Biochemist: The target is a TetR family transcriptional regulator from Junduvirus.

Target sequence: MTPVSYTNLNKLLLIRDIQDIAKTYINDDRSCRWIWKNKIADVYHIGYVTFMNYISVPSINAKIDEAIAKRESLNTKFKY

Starting nanobody: QVQLVESGGGLVQAGGSLRLSCAASGNIFGFRVWGWYRQTPGSQRELVATIESKNPNKAGNTNYVDSVKGRFTISGDNAKNTVYLQMSSLKPEDTAVYYCNLLLFDKETNWLESYWGQGTQVTVSS

In silico complex, binder last:
């Protein structure tokens, strides 16, 4: 498994937002290129290749959960 | 759980051809977008080609990046849960690890998942 790795929480949240749009609009009549052109490019200012990289990121919610847990662990590390 | 296995990579002379295959195991359902990506060390992966298929009995919509148009052909065999990349007129700059990707969309559950293979090395010598 060797997709482009994204570990920054803000980036992961952006990727999830873009995946949610792709899930909403994909159907028999709307390709990934159509979704990118009509729903993504002008709002998020990313190219088609970047869009495809983002929707191909696996297990986005697990990655977000890991990033949140890491940040919370660092915060509690300094309480005492 | 879906697992993808790529095959068909190797060493080939410039101008030569290779055919990559990617077979999926497990339960495949919903709208399918198959993709081939490639990556060289120190760079981000690059999209090469996609084929979209909603119906196992229909030809899928294909897309290619400009650098491979006319040389590479993506195709699918829905009965075998397999996607292919026929690579012709290979150039040294096509040298990379090639990865298979499968995106599955299920409209009933508003669900998307992405599966990646382990990659297969393609080396094009001059």
């Amino acid at each position: 498994m060797t997709p482009v790795s994204y570990t920054n929480l803000n980036k992961l949240l952006l990727i999830r937002d873009i995946q949610d749009i792709a899930k909403t609009y994909i159907n028999d009549d709307r390709s990934c290129r159509w979704i990118w052109k009509n729903k993504i490019a002008d709002v998020y200012h990313i190219g088609y290749v970047t869009f495809m990289n983002y929707i191909s990121v696996p297990s986005i919610n697990a990655k977000i959960d890991e990033a949140i847990a890491k940040r919370e662990s660092l915060n509690t590390k300094f309480k005492y | 759980q879906v697992q993808l296995v790529e095959s068909g990579g190797g060493l080939v002379q410039a101008g030569g051809s290779l055919r990559l295959s990617c077979a999926a195991s497990g339960n495949i359902f919903g709208f399918r977008v198959w993709g081939w990506y490639r990556q060289t060390p120190g760079s981000q992966r690059e999209l090469v080609a996609t084929i979209e298929s909603k119906n196992p009995n229909k030809a899928g919509n294909t897309n290619y990046v400009d650098s491979v148009k006319g040389r590479f052909t993506i195709s699918g065999d829905n009965a075998k849960n397999t996607v292919y990349l026929q690579m012709s007129s290979l150039k040294p700059e096509d040298t990379a690890v090639y990865y298979c990707n499968l995106l599955l969309f299920d409209k009933e559950t508003n669900w998307l998942e992405s599966y990646w293979g382990q990659g297969t090395q393609v080396t094009v010598s001059s």

Structural biologist: All the structures and binding effects here are computed, not measured.

Biochemist: If the L112V mutant were made, numbering sequentially along the chain, would it be expected to lose grip on the target?

Structural biologist: Yes, its predicted grip would loosen sharply. The binder's Leu112, in CDR3, rests against the target's Gln19 and Lys23, whereas valine only grazes Lys23. It is probably too short to reach that helix properly. We keep leucine.

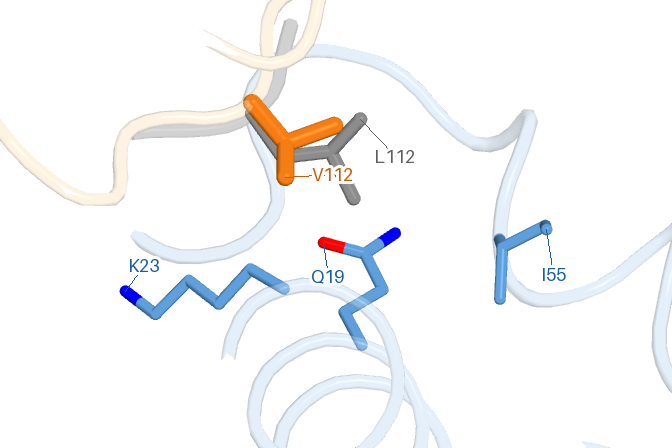
L112V beside target Gln19, Lys23 and Ile55, with the old side chain gray, the new one orange and target residues blue. These views use one predicted model apiece and draw its polar contacts as dashes; the description keeps to bonds found in a majority of the models.

Biochemist: After V33F, is the binder predicted to bind more or less avidly?

Structural biologist: Far less avidly, the prediction says. Val33 in CDR1 sits against target Cys32. Phenylalanine also reaches Ile26, but binder Leu103 loses target Ser56 and binder Phe105 loses target Ala22. The ring may crowd CDR3, so valine stays.

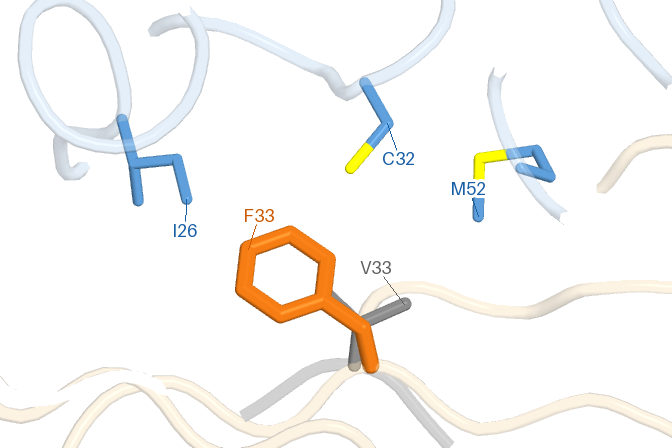
V33F with target Ile26, Cys32 and Met52.

Biochemist: What's L103N likely to do to binding?

Structural biologist: Likely nothing much. Leu103 in CDR3 lies against target Ile55 and Ser56, and asparagine retains Ile55. Binder Ser114 shifts its hydrogen bond from the backbone of Ser56 to that of Ile55. A neutral residue of leucine's size seems tolerable, but the starting nanobody remains the best design so far.

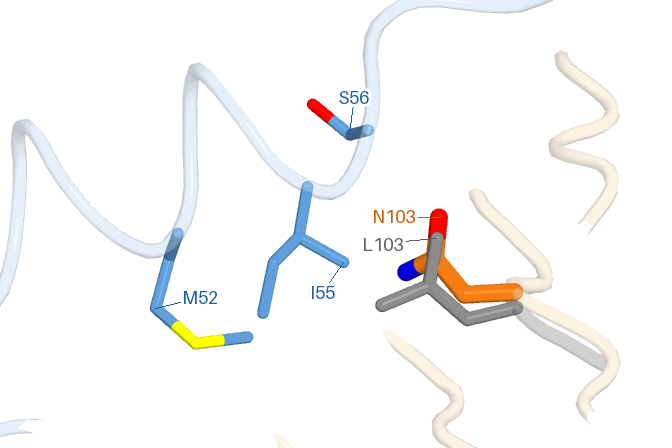
L103N with target Met52, Ile55 and Ser56.

Biochemist: Would a mutant with both N101L and K107V be predicted to lose grip?

Structural biologist: Yes, its modelled grip would loosen. In CDR3, Leu101 settles against target Ser56, which asparagine only brushed, and Val107 trades lysine's hydrogen bond to the Thr24 backbone for contact with Ile26. Meanwhile, the binder's Trp116 stops packing against Ser56 and Pro58. That may be the cost, though neither mutation can be blamed alone. Both are dropped.

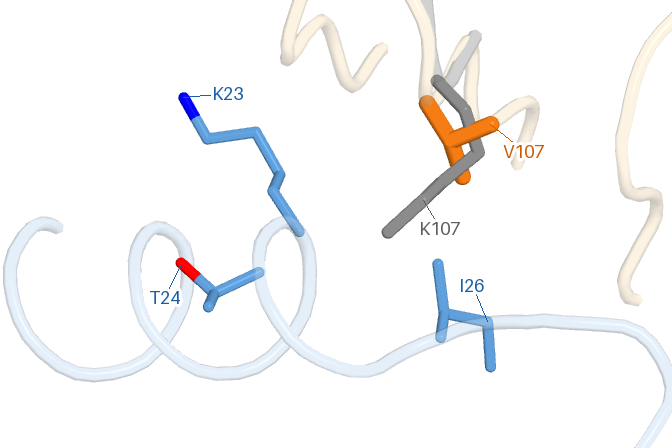
K107V with target Lys23, Thr24 and Ile26.

Biochemist: After L103E, is the computed binding more or less avid?

Structural biologist: Much less avid, it seems, and the complex can't be modelled reliably. Leucine covered target Ile55 and Ser56. Since asparagine is tolerated, polarity alone is an unlikely culprit; burying a charge or fitting a longer side chain may be the difficulty. Leucine stays.

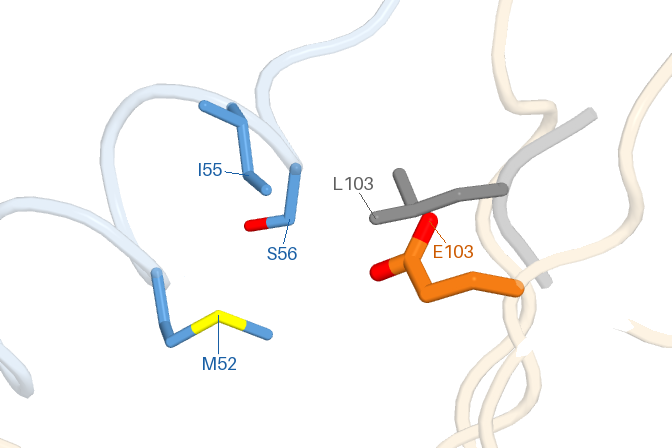
L103E with target Met52, Ile55 and Ser56.

Biochemist: What's T50R likely to do?

Structural biologist: Likely diminish predicted binding greatly. Thr50 in CDR2 lightly touches target Tyr48 and Met52. With arginine, no dependable binding arrangement emerges, so I can only infer that a long, charged side chain fits poorly beside those hydrophobic residues. We keep threonine.

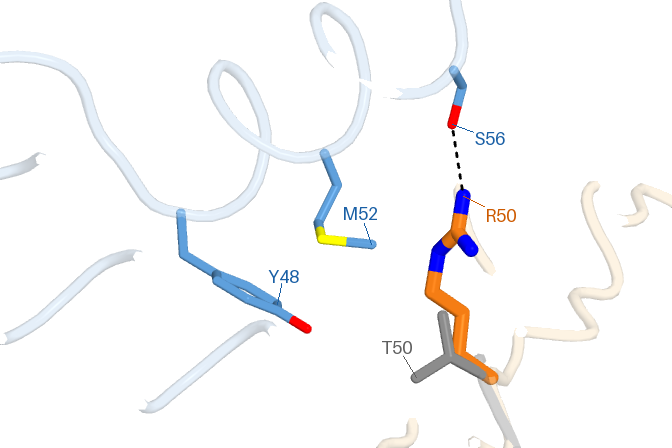
T50R with target Tyr48, Met52 and Ser56.

Biochemist: If the E52G mutant were made, would its modelled grip suffer?

Structural biologist: Yes, it is predicted to loosen. Glu52 in CDR2 nestles against target Ser31 and Cys32 and hydrogen-bonds to the Cys32 backbone. Glycine has no side chain to do either job, which plausibly explains the loss. Glutamate stays.

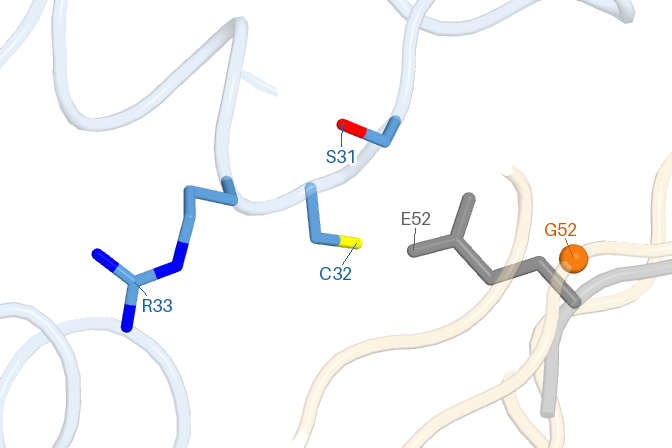
E52G with target Ser31, Cys32 and Arg33.

Biochemist: With E52L and L103H together, is it expected to bind more or less avidly?

Structural biologist: Far less avidly, by prediction, and its placement on the target is uncertain. Leucine cannot supply glutamate's hydrogen bond to target Cys32, and histidine brings a polar ring to where leucine met Ile55. Either could be responsible, and neither is kept.

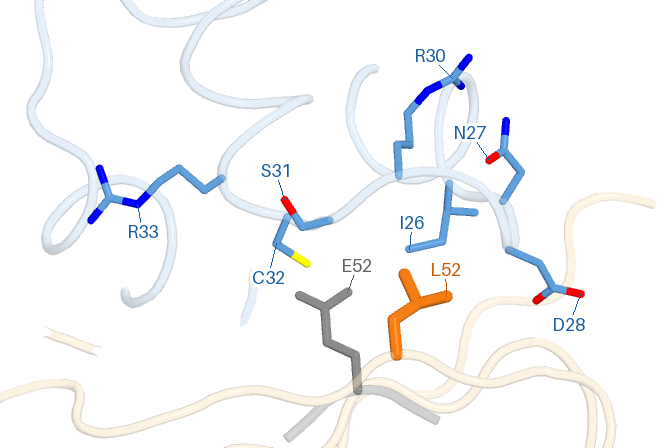
E52L with target Ile26, Asp28, Ser31, Cys32 and their neighbors.

Biochemist: What's K107S likely to do to binding?

Structural biologist: Likely nothing. Lysine's hydrogen bond to the target's Thr24 backbone disappears, and serine finds no lasting partner. That bond apparently contributes little, perhaps because water competes for it. The best design so far is unchanged.

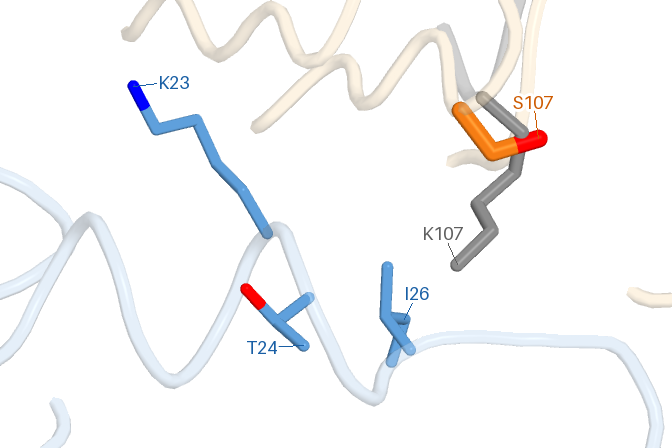
K107S with target Lys23, Thr24 and Ile26.

Biochemist: Would V33L combined with L103Q be expected to cost it grip?

Structural biologist: Yes, a great deal in the prediction, which yields no trustworthy complex. Both replacements are longer than the residues that met target Cys32, Ile55 and Ser56. Crowding is plausible, but their effects can't be separated, and both are discarded.

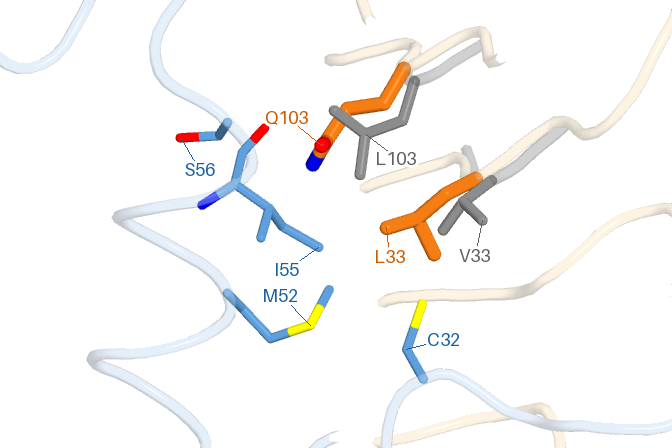
V33L and L103Q with target Cys32, Met52, Ile55 and Ser56.

Biochemist: After L112M and S114T, is the modelled binding more or less avid?

Structural biologist: Less avid, it seems. Met112 still meets target Gln19 and Lys23. Thr114, also in CDR3, stays against Ser56 and Pro58 but lacks serine's hydrogen bond to the Ser56 backbone. That loss or methionine's flexibility could matter; the pair doesn't tell us which. Neither goes forward.

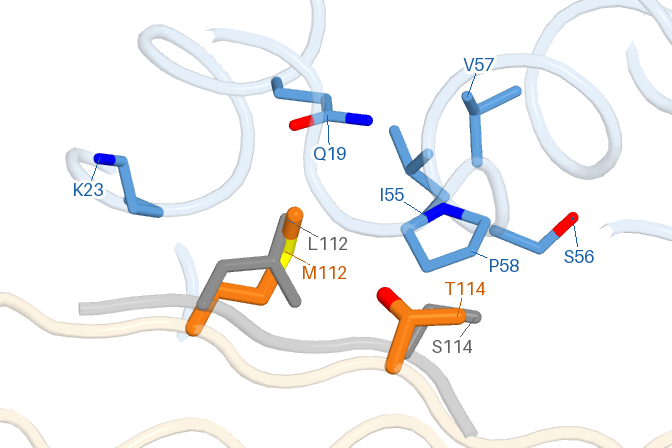
L112M and S114T with target Gln19, Lys23, Ser56, Pro58 and nearby residues.

Biochemist: What are F31Y and E108R likely to do together?

Structural biologist: Likely enhance binding, as modelled. Phe31 in CDR1 leans on target Ile26, while tyrosine extends across Asn27 and Asp28 too. Its hydroxyl may suit that polar loop. Position 108 in CDR3 makes no persistent contact as either residue, although reversing its charge could act indirectly, so the credit stays with the pair. This becomes the best design so far.

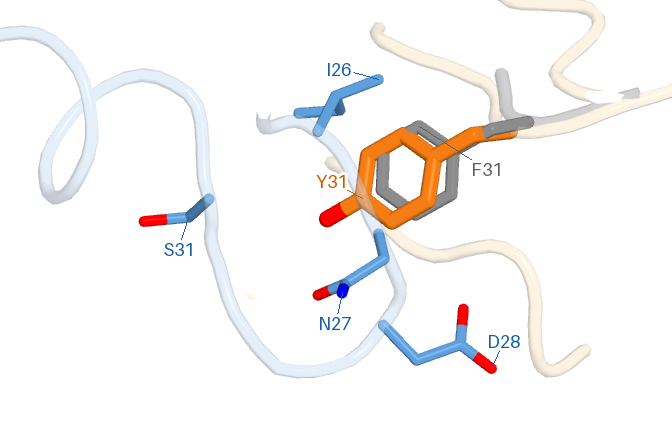
F31Y with target Ile26, Asn27, Asp28 and Ser31.

Biochemist: If K54S were added to that design, would it be expected to lose grip?

Structural biologist: No, its predicted grip would tighten. Lys54 in CDR2 merely lies against target Asp28 in that design, despite their opposite charges. Serine hydrogen-bonds to Asp28 through both its side chain and its backbone, perhaps because a small residue lets the loop approach closely. We carry it forward.

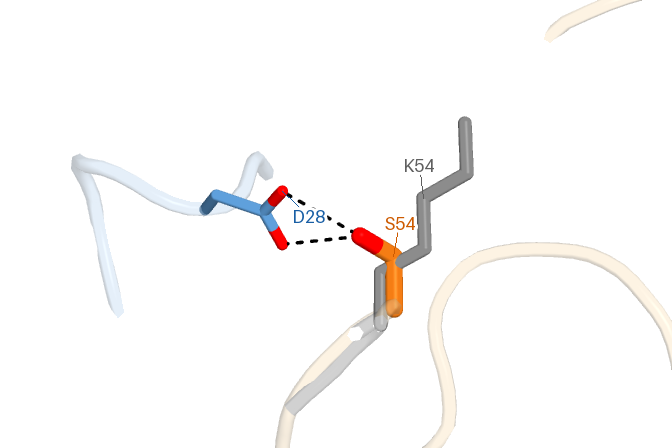
K54S with target Asp28.

Biochemist: After F105P, is it predicted to bind more or less avidly?

Structural biologist: Much less avidly, the prediction suggests. Phe105 in CDR3 covers target Ala22, Lys23 and Ile26, and proline holds none of them. Binder Tyr31 also loses Ile26 and Asn27, and Val33 loses Cys32. Removing the ring and constraining the backbone probably unsettles both loops. Phenylalanine stays.

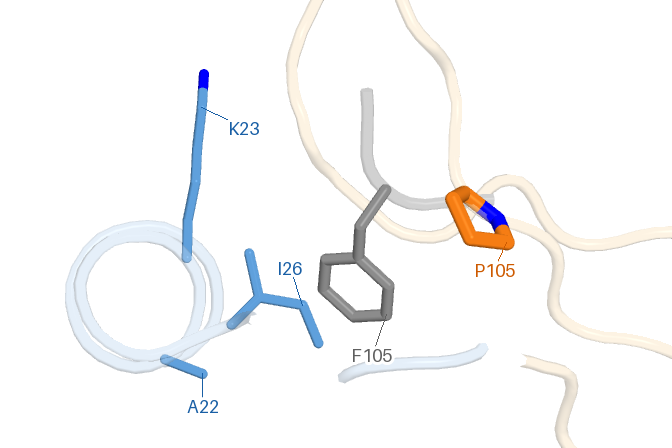
F105P with target Ala22, Lys23 and Ile26.

Biochemist: What's W111Q likely to do to binding?

Structural biologist: Likely enhance it, by prediction. At this CDR3 position, tryptophan and glutamine both just skim target Lys23, so the contacts don't explain the gain. A polar residue may simply suit a spot where a large ring has little to do. It joins the best design so far.

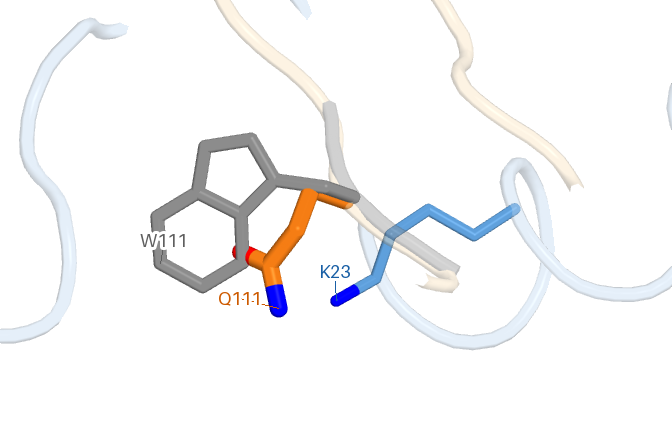
W111Q with target Lys23.

Biochemist: If the V33I mutant were made, would it be predicted to lose grip?

Structural biologist: Yes, its computed grip would loosen. Isoleucine touches target Cys32 as valine does, but binder Phe105 loses target Ala22 and binder Leu112 loses target Gln19. As with phenylalanine here, extra bulk seems to disturb CDR3. Valine stays.

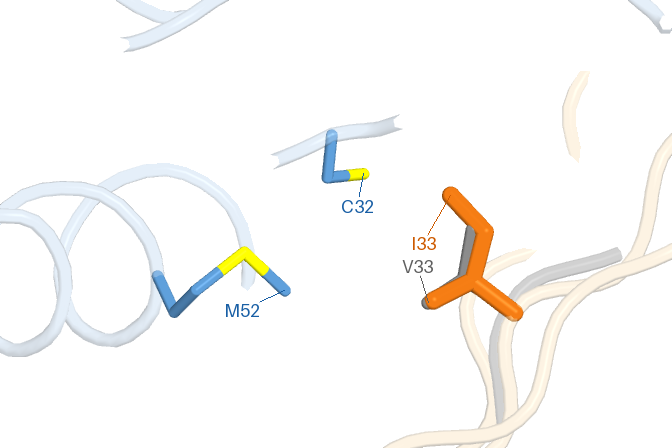
V33I with target Cys32 and Met52.

Biochemist: Which design comes out best overall?

Structural biologist: The one carrying F31Y, K54S, E108R and W111Q. It is predicted to bind far better than the starting nanobody, with a confidently modelled interface.

Final sequence: QVQLVESGGGLVQAGGSLRLSCAASGNIFGYRVWGWYRQTPGSQRELVATIESSNPNKAGNTNYVDSVKGRFTISGDNAKNTVYLQMSSLKPEDTAVYYCNLLLFDKRTNQLESYWGQGTQVTVSS

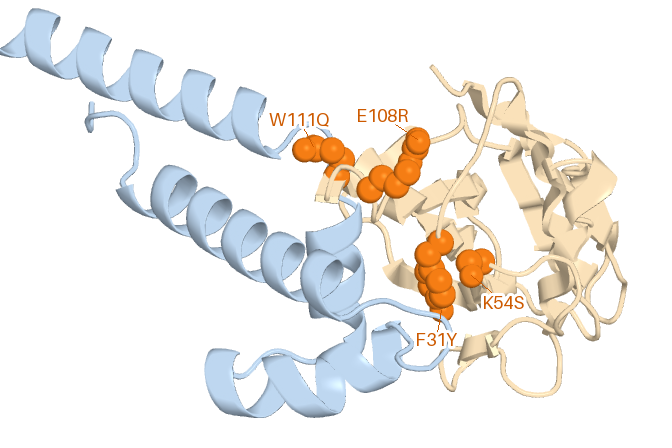
The final complex, with the target pale blue, the binder pale orange and side chains that differ from the start as orange spheres.

Biochemist: So what does this target want from a binder?

Structural biologist: The predictions favor hydrophobic side chains along its helix from Gln19 to Lys23 and onward to Ile26: an aromatic ring at binder position 105 and leucine's reach at 112. Beside target Cys32 they favor a small valine at 33, and beside Ile55, leucine or the similarly sized asparagine at 103.

The target's stretch from Asn27 to Cys32 suits hydrogen-bonding partners. Binder Glu52 bonds to the Cys32 backbone and Ser54 to Asp28. Tyr31, whose benefit is seen only alongside Arg108, bonds to the Asn27 backbone in the final model.

Binder Ser114 and Trp116 hold target Ser56 and Pro58, while framework Leu47 covers Tyr48, Val49 and Met52, though none of these is varied alone. There is more latitude at binder position 107, which accepts serine, and 111, which prefers glutamine to tryptophan.

The changes to avoid, on these predictions, are extra bulk at 33, arginine at 50, glutamate at 103, and stripping away the side-chain contacts at 52, 105 or 112.